The target is a glycosyl transferase family 28 C-terminal domain-containing protein from Bacillota.

Target sequence: MIFITVGSQKFQFNRLLKAVDELVANGEITDEVFAQSGVCEYVPVHYEYKPFLNRDEFKSMMDKAFIVITHGGTGAIIGAIKYGKKVIAVPRLKKYGEHVDDHQLQLISEFTKGNFISSCENLSELGKCLKELDEKEFTVYHSNTEKYLVSISKYINKELIFEKENSEDI

Starting minibinder sequence: RIEISPNTTVFEIPLSPNTSILFLYPEGKEDADRYVVRNGILYDADGNVIQRVERVGDYIEFLR

Modelled complex:
Amino acid sequence: MIFITVGSQKFQFNRLLKAVDELVANGEITDEVFAQSGVCEYVPVHYEYKPFLNRDEFKSMMDKAFIVITHGGTGAIIGAIKYGKKVIAVPRLKKYGEHVDDHQLQLISEFTKGNFISSCENLSELGKCLKELDEKEFTVYHSNTEKYLVSISKYINKELIFEKENSEDI
Amino acid sequence: RIEISPNTTVFEIPLSPNTSILFLYPEGKEDADRYVVRNGILYDADGNVIQRVERVGDYIEFLR
């Protein structure tokens, strides 16, 4: 399954939904497709969609997906990487009314430089990006969150694993 | 200023030996908080200095 998410932002991102719909219609995508369509006014013709997903529904879609096509939202990107999915990120752009500025370009560039994701700025290339994705090897996410949270909490005095270690102090 | 909540994910992208991007992503938010680590200094998204830091293997230690 290919999972598409536009996030929950208030701006339209119909370009992404339309581009995927065309690829399904012309046979370039033969896999099952599901979209979290958010506030987008475009109604997909060739694939299933739902505007918003609860936590369990989102988890179910992530579990089924082998490819995630998303916007340049850091939550959506990090979430997909944590599930070990191959990711194509498409930036929301000011010129299309998709955001207040072009900040997603820098964010996507940072994740691409780390070799965590593929980017697709020009949606006429989305079919090519999908075909190339299978041959790409990405950096595997290894969680160091616990070490970081201990370090940060020690400095800002929050309750974490560090307090447990002190209570067991010997 | 750095804020942490339960279930915060920490995601670091090394860009060079001396520069990385640090994301703190609280569960349920749409966007992560973005920081830059450069030459032993942590900066916020606006480029303000937050704190001095030291690389300790795969994470950073906040200096007092």
């Amino acid at each position: 399954m290919i999972f598409i998410t536009v996030g929950s932002q208030k701006f339209q991102f119909n370009r992404l939904l339309k581009a995927v719909d065309e690829l399904v219609a012309n046979g370039e995508i033969t896999d099952e497709v599901f979209a979290q369509s958010g506030v987008c006014e475009y109604v997909p013709v060739h694939y299933e969609y739902k505007p918003f997903l609860n936590r369990d529904e989102f988890k179910s879609m992530m579990d089924k997906a082998f490819i995630v096509i998303t916007h340049g939202g850091t939550g959506a990107i990090i979430g997909a990487i944590k599930y070990g999915k191959k990711v194509i990120a498409v930036p929301r752009l000011k010129k299309y009314g998709e955001h207040v500025d072009d900040h997603q370009l820098q964010l996507i560039s940072e994740f691409t430089k780390g070799n965590f994701i593929s980017s697709c700025e020009n949606l006429s290339e989305l079919g090519k990006c999908l075909k190339e994705l299978d041959e790409k090897e990405f950096t595997v996410y290894h969680s160091n969150t616990e070490k970081y949270l201990v370090s940060i909490s020690k400095y800002i005095n929050k309750e974490l694993i560090f307090e447990k270690e002190n209570s067991e102090d010997i | 200023r750095i804020e942490i909540s339960p279930n915060t994910t920490v995601f670091e992208i090394p860009l060079s030996p001396n520069t990385s991007i640090l994301f703190l992503y609280p569960e349920g938010k749409e966007d992560a908080d973005r920081y830059v680590v450069r030459n032993g200094i942590l900066y916020d998204a606006d480029g303000n200095v937050i704190q001095r830091v030291e690389r300790v293997g795969d994470y950073i230690e906040f200096l007092r």

All structures and effects on binding described here are computed predictions, not measurements.

The first candidate carries Glu27→Asp, in a binder loop where the glutamate forms a salt bridge with target Arg55. The modelled interface is essentially unchanged, and the starting design remains the template, the best design so far and the basis for each new candidate. Aspartate keeps the salt bridge, suggesting that either acidic side chain can reach the arginine.

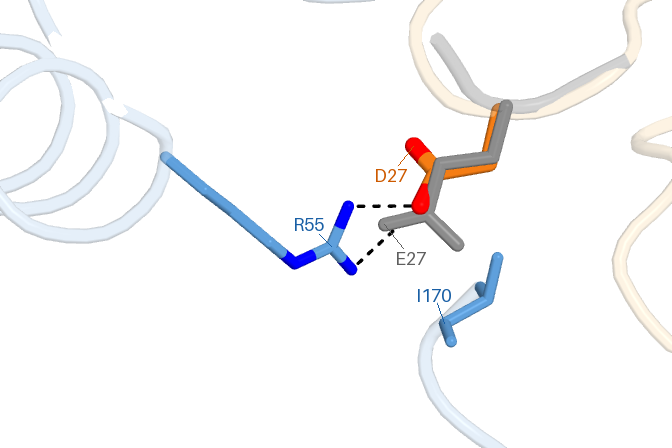
Glu27→Asp near target Arg55 and Ile170, with the old side chain in gray, the new one in orange and target residues in blue. The close-ups each come from a single predicted structure, whose polar contacts are dashed; the text follows the consensus of the predictions, so the two can differ.

Tyr25→Phe removes the hydroxyl from a strand 2 ring that rests against target Gly75 and Ile78. The modelled interface holds level, so the template keeps tyrosine. Phenylalanine still meets Gly75 but no longer Ile78, and the hydroxyl appears to be dispensable.

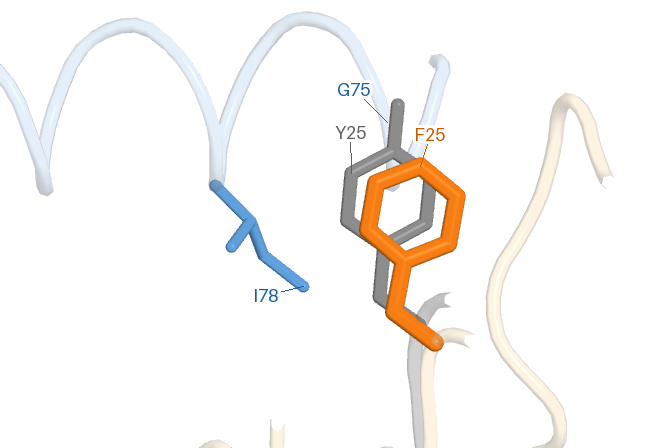
Tyr25→Phe beside target Gly75 and Ile78.

Lys29→Ala shortens a loop residue that has no persistent contact with the target. This makes no appreciable difference to the modelled interface and is not retained. Alanine also finds no partner, as expected for a position outside the binding surface.

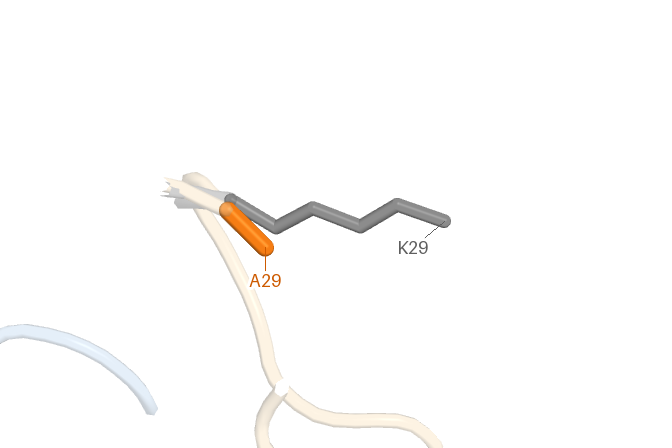
Lys29→Ala, with no target residue near enough to be drawn.

In the same loop, Asp31→Glu lengthens a side chain that hydrogen-bonds to the backbone of target Thr74. The modelled interface improves, and this candidate becomes the template. Glutamate keeps that bond, adds hydrogen bonds to the side chains of target Gln9 and Thr74, and lies against Gly73. The extra methylene probably brings the carboxylate within reach of more polar partners.

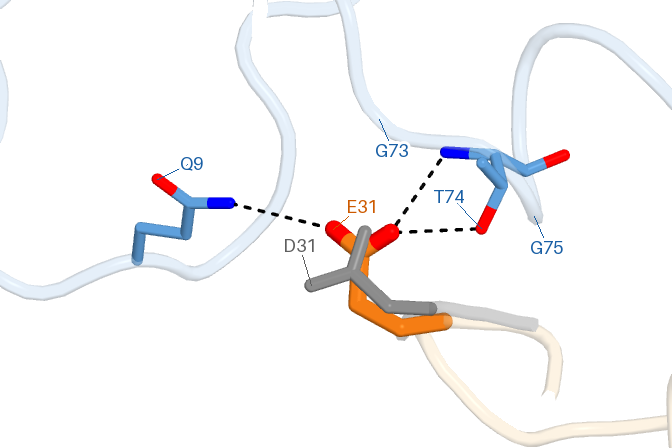
Asp31→Glu among target Gln9, Gly73, Thr74 and Gly75.

Thr9→Met replaces a strand 1 residue that both touches and hydrogen-bonds to target Lys82. Here the modelled interface deteriorates, so threonine stays. Methionine contacts target Ile78, Lys82 and Tyr141 but makes no hydrogen bond. The broader nonpolar contact apparently fails to compensate for the lost pairing of hydroxyl and lysine.

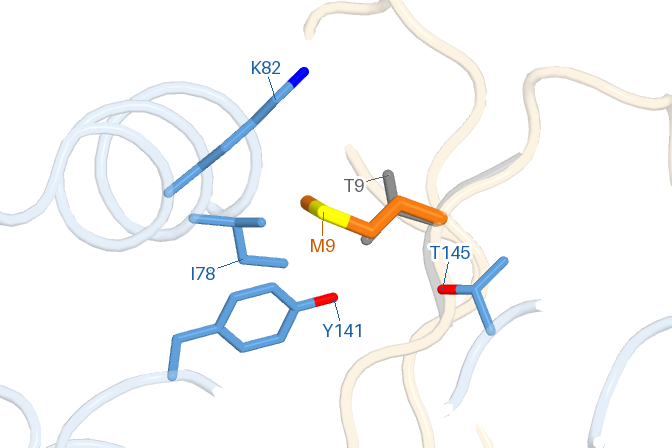
Thr9→Met with target Ile78, Lys82, Tyr141 and Thr145.

The next candidate combines Ile4→Leu + Ile60→Tyr. Binder Ile4, in a loop, contacts target Leu149, Ile152, Ser153, Ile156 and Leu160, while Ile60, on strand 6, touches target Tyr148 and bonds through its backbone to Ser151. With the pair, the modelled interface improves, and both mutations enter the template. Leu4 retains target Leu149, Ile152 and Ile156, and Tyr60 lies against Tyr148, which now shares its backbone hydrogen bond. Contact between the two aromatic residues may help, but the effects of the mutations cannot be separated.

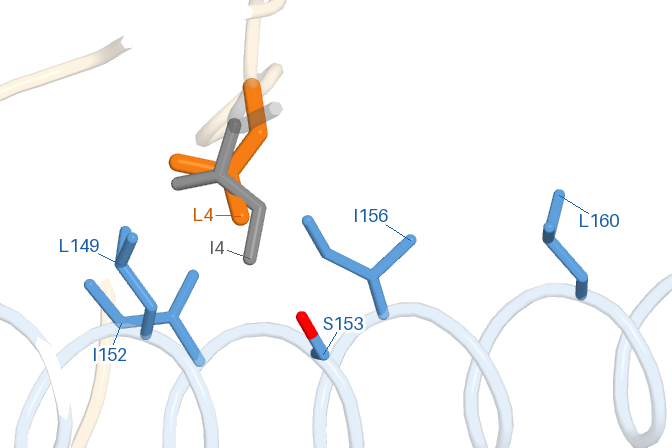
Ile4→Leu against target Leu149, Ile152, Ser153, Ile156 and Leu160.

Tyr59→Thr removes a strand 6 ring that sits against target Lys147 and Tyr148. The modelled interface is about as good as before, and the template stands. Threonine preserves both contacts and adds target Asn144, so a ring seems unnecessary here.

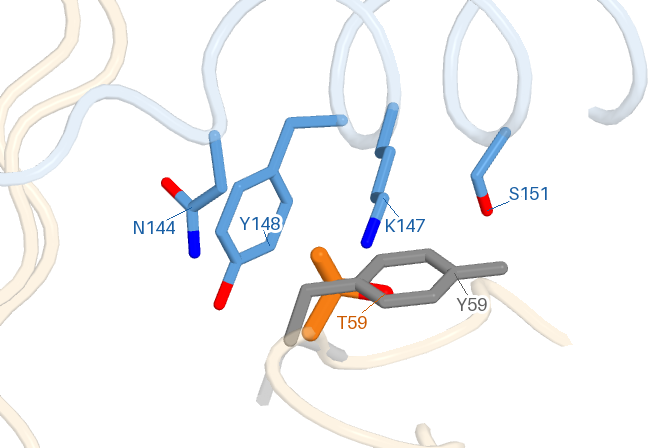
Tyr59→Thr near target Asn144, Lys147, Tyr148 and Ser151.

Tyr25→Trp enlarges the strand 2 ring facing target Gly75 and Ile78. The modelled interface improves, and tryptophan is carried forward. The indole keeps both contacts and extends to target Gly79. Glycines leave a helix surface open to a broad, flat ring, and since phenylalanine changes little, the benefit probably comes from added coverage rather than loss of the hydroxyl.

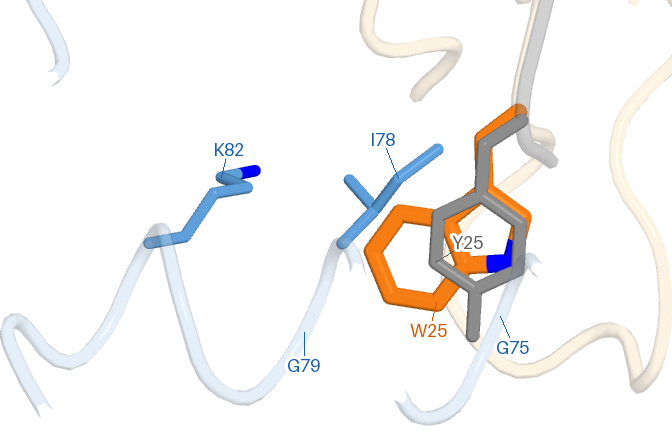
Tyr25→Trp beside target Gly75, Ile78, Gly79 and Lys82.

Thr8→Trp + Glu12→Gln alters two strand 1 residues: the threonine grazes target Thr145 and Leu149, and the glutamate hydrogen-bonds to target Tyr148. The modelled interface deteriorates, and neither mutation is kept. Trp8 only brushes Thr145, Gln12 retains the hydrogen bond, and binder Leu4 loses contact with Leu149. Poorly accommodated bulk or the loss of negative charge could be responsible.

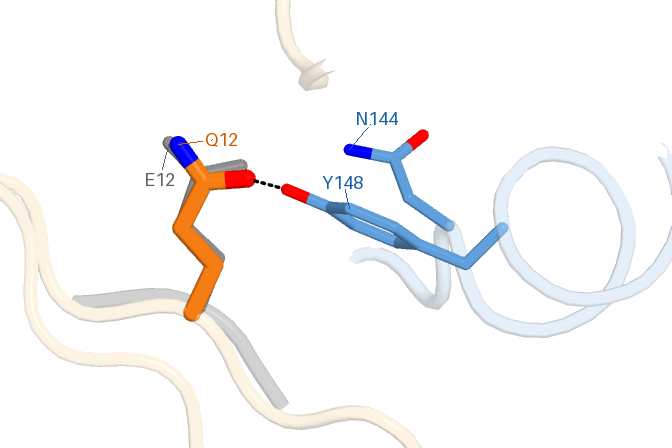
Glu12→Gln with target Asn144 and Tyr148.

Glu30→Gln neutralizes a loop residue that hydrogen-bonds to the side chain and backbone of target Ser8 and pairs, backbone to backbone, with target Gly75. Little changes in the modelled interface, and the template keeps glutamate. Glutamine gives up only the bond to the Ser8 backbone, which suggests that the charge is not essential.

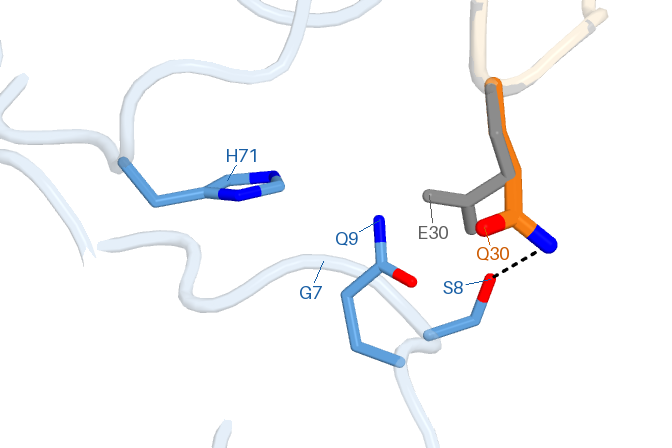
Glu30→Gln near target Gly7, Ser8, Gln9 and His71.

Ala32→Arg places a long, charged side chain at a loop position whose backbone hydrogen-bonds to target Thr74. The modelled interface deteriorates sharply, and the candidate is dropped. Arginine touches Thr74 but loses the backbone bond, and binder Glu30 loses its hydrogen bonds to target Ser8 and Gly75. The likely cause is a lack of room, with the large side chain displacing the surrounding loop.

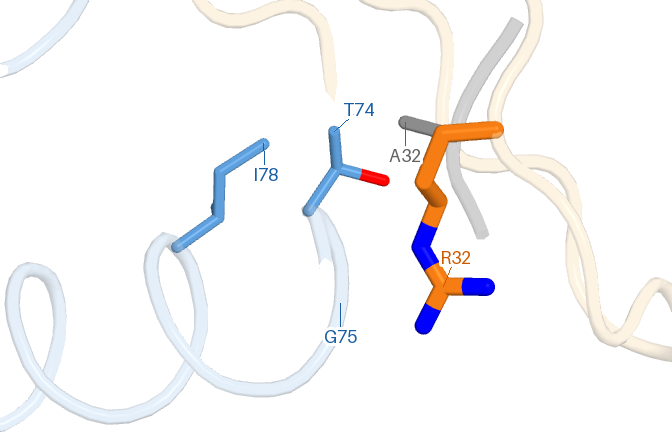
Ala32→Arg beside target Thr74, Gly75 and Ile78.

Ile50→Leu + Tyr60→Ile changes a strand 5 residue in marginal contact with target Tyr155 and reverts the tyrosine lying against target Tyr148. Because the modelled interface deteriorates, both are discarded. Leu50 remains peripheral, while Ile60 still touches Tyr148 and makes backbone bonds to it and to target Ser151. The result fits a preference for an aromatic residue at position 60, although a cost from Leu50 cannot be excluded.

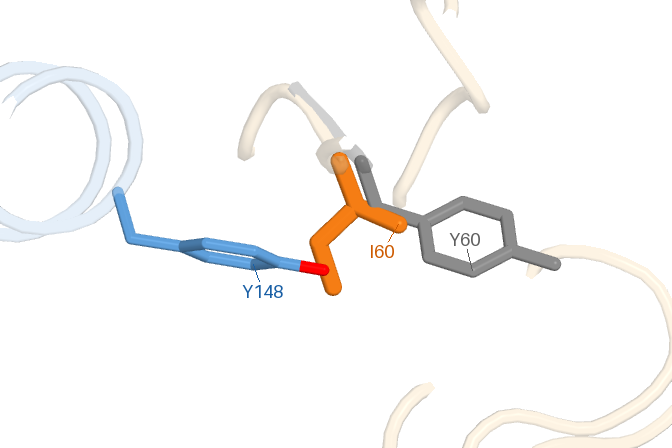
Tyr60→Ile next to target Tyr148.

Glu3→Met affects a loop residue near the binder's N-terminus that has no stable target partner. The modelled interface neither improves nor deteriorates, and the template is retained. Methionine likewise makes no lasting contact, so this side chain probably matters little to the interface.

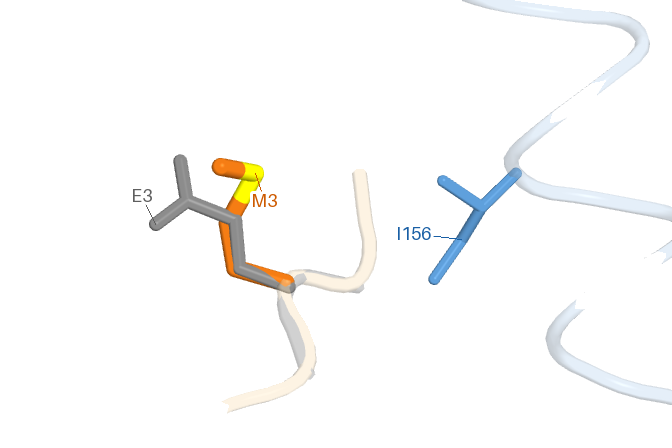
Glu3→Met with target Ile156.

Glu61→Asn + Phe62→Tyr modifies neighbors on strand 6. The glutamate and the phenylalanine backbone both hydrogen-bond to target Ser151, and the ring rests on target Ile152 and Tyr155. This time the modelled interface deteriorates, and the pair is set aside. The new residues keep all these interactions, so their own contacts do not explain the result. Elsewhere, binder Leu4 parts from target Ile156, and binder Thr9 loses its packing against target Lys82.

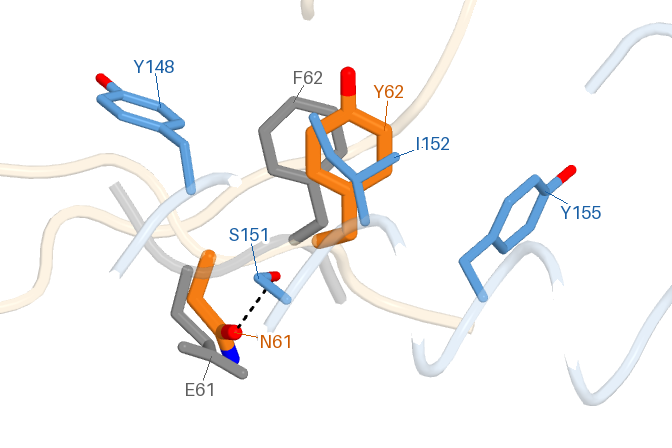
Glu61→Asn + Phe62→Tyr along target Tyr148, Ser151, Ile152 and Tyr155.

Glu12→Arg reverses the charge of the strand 1 residue bonded to target Tyr148. The modelled interface deteriorates, leaving glutamate in the template. Arginine loses the hydrogen bond and only skims target Phe116 and Tyr148, and the salt bridge from binder Asp58 to target Lys147 also disappears. A carboxylate is a good acceptor for a tyrosine hydroxyl, and a preference for one would also fit the candidate containing Gln12.

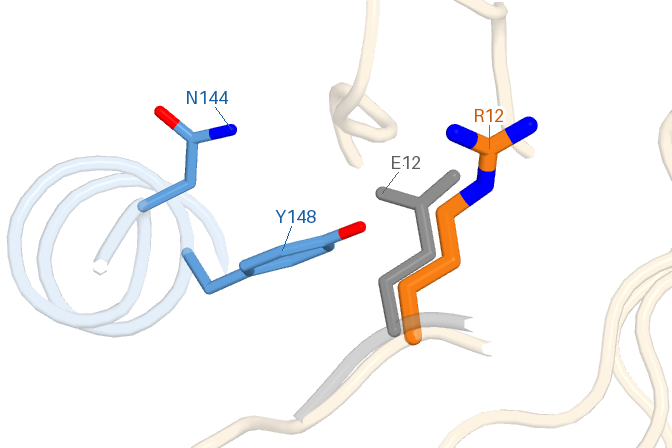
Glu12→Arg near target Asn144 and Tyr148.

Phe23→Leu substitutes a strand 2 ring that lies among target Thr74, Ile78, Leu107 and Phe111. With leucine the modelled interface deteriorates, so phenylalanine remains. Only the contacts with Ile78 and Phe111 survive, suggesting that the smaller side chain underfills this mostly hydrophobic pocket.

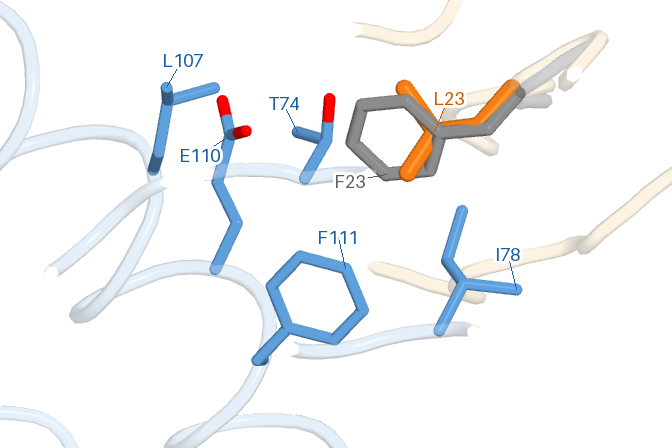
Phe23→Leu among target Thr74, Ile78, Leu107, Glu110 and Phe111.

Leu22→Met + Phe62→Ile replaces a strand 2 residue touching target Tyr148 and the strand 6 residue that engages target Ser151, Ile152 and Tyr155. The modelled interface deteriorates, and the template is unaltered. Met22 still meets Tyr148, but Ile62 loses its former partners and touches target Phe162 instead. Hydrogen bonds from binder Val10 and Glu12 to the target also break. Loss of the ring is a plausible cause, though it is not tested alone.

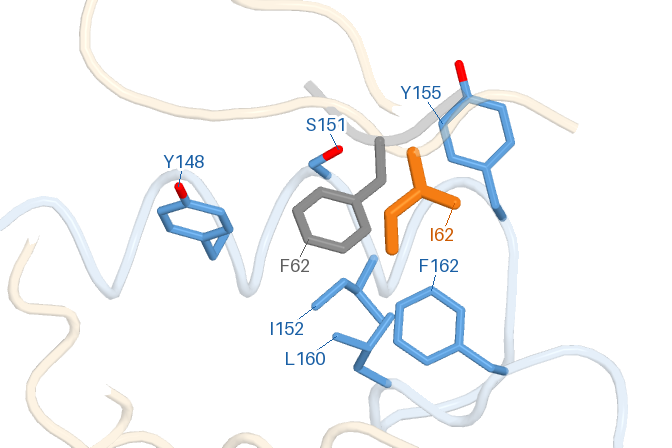
Phe62→Ile with target residues including Ser151, Ile152, Tyr155 and Phe162.

Leu4→Val + Asp58→Trp changes two loop residues. The leucine contacts target Leu149, Ile152 and Ile156, while the aspartate forms a salt bridge with target Lys147 and a backbone bond with Asn144. The modelled interface deteriorates, and neither mutation is adopted. Valine no longer reaches Ile156, and tryptophan keeps the backbone bond but cannot form the salt bridge. Either loss could account for the decline.

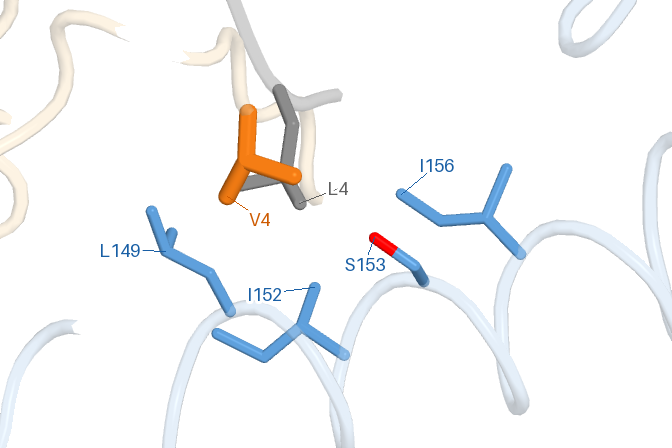
Leu4→Val against target Leu149, Ile152, Ser153 and Ile156.

The best design overall carries Ile4→Leu + Tyr25→Trp + Asp31→Glu + Ile60→Tyr. Its modelled interface improves greatly on that of the starting design and is predicted with confidence.

Final minibinder sequence: RIELSPNTTVFEIPLSPNTSILFLWPEGKEEADRYVVRNGILYDADGNVIQRVERVGDYYEFLR

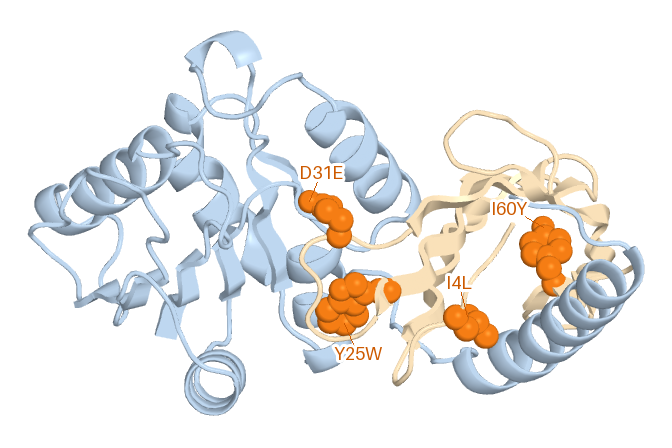
The final complex, with the target in pale blue, the binder in pale orange and the side chains that differ from the start as orange spheres.

The predictions favor a binder that covers two helical regions of the target with large hydrophobic side chains. In one, binder Phe11, Ile13 and Phe23 cover the surface around target Ile78 and Phe111, and Trp25 spreads over target Gly75 and Gly79. Single mutations support the ring at position 23 and the larger ring at 25, whereas positions 11 and 13 are untested. In the other, binder Leu4, Leu22, Tyr60 and Phe62 line the target helix from Tyr148 to Ile156, although the evidence there comes only from paired mutations.

Around these patches, the models favor specific polar partners: binder Glu31 for target Thr74, Thr9 for target Lys82, Glu12 for target Tyr148 and possibly Asp58 for target Lys147. Binder positions 3, 27, 29, 30 and 59 tolerate the substitutions tried. The changes predicted to be best avoided are shrinking Phe23, trading the hydroxyl of Thr9 for a nonpolar chain, reversing the charge of Glu12 and, above all, replacing the small Ala32 with a bulky, charged residue such as arginine.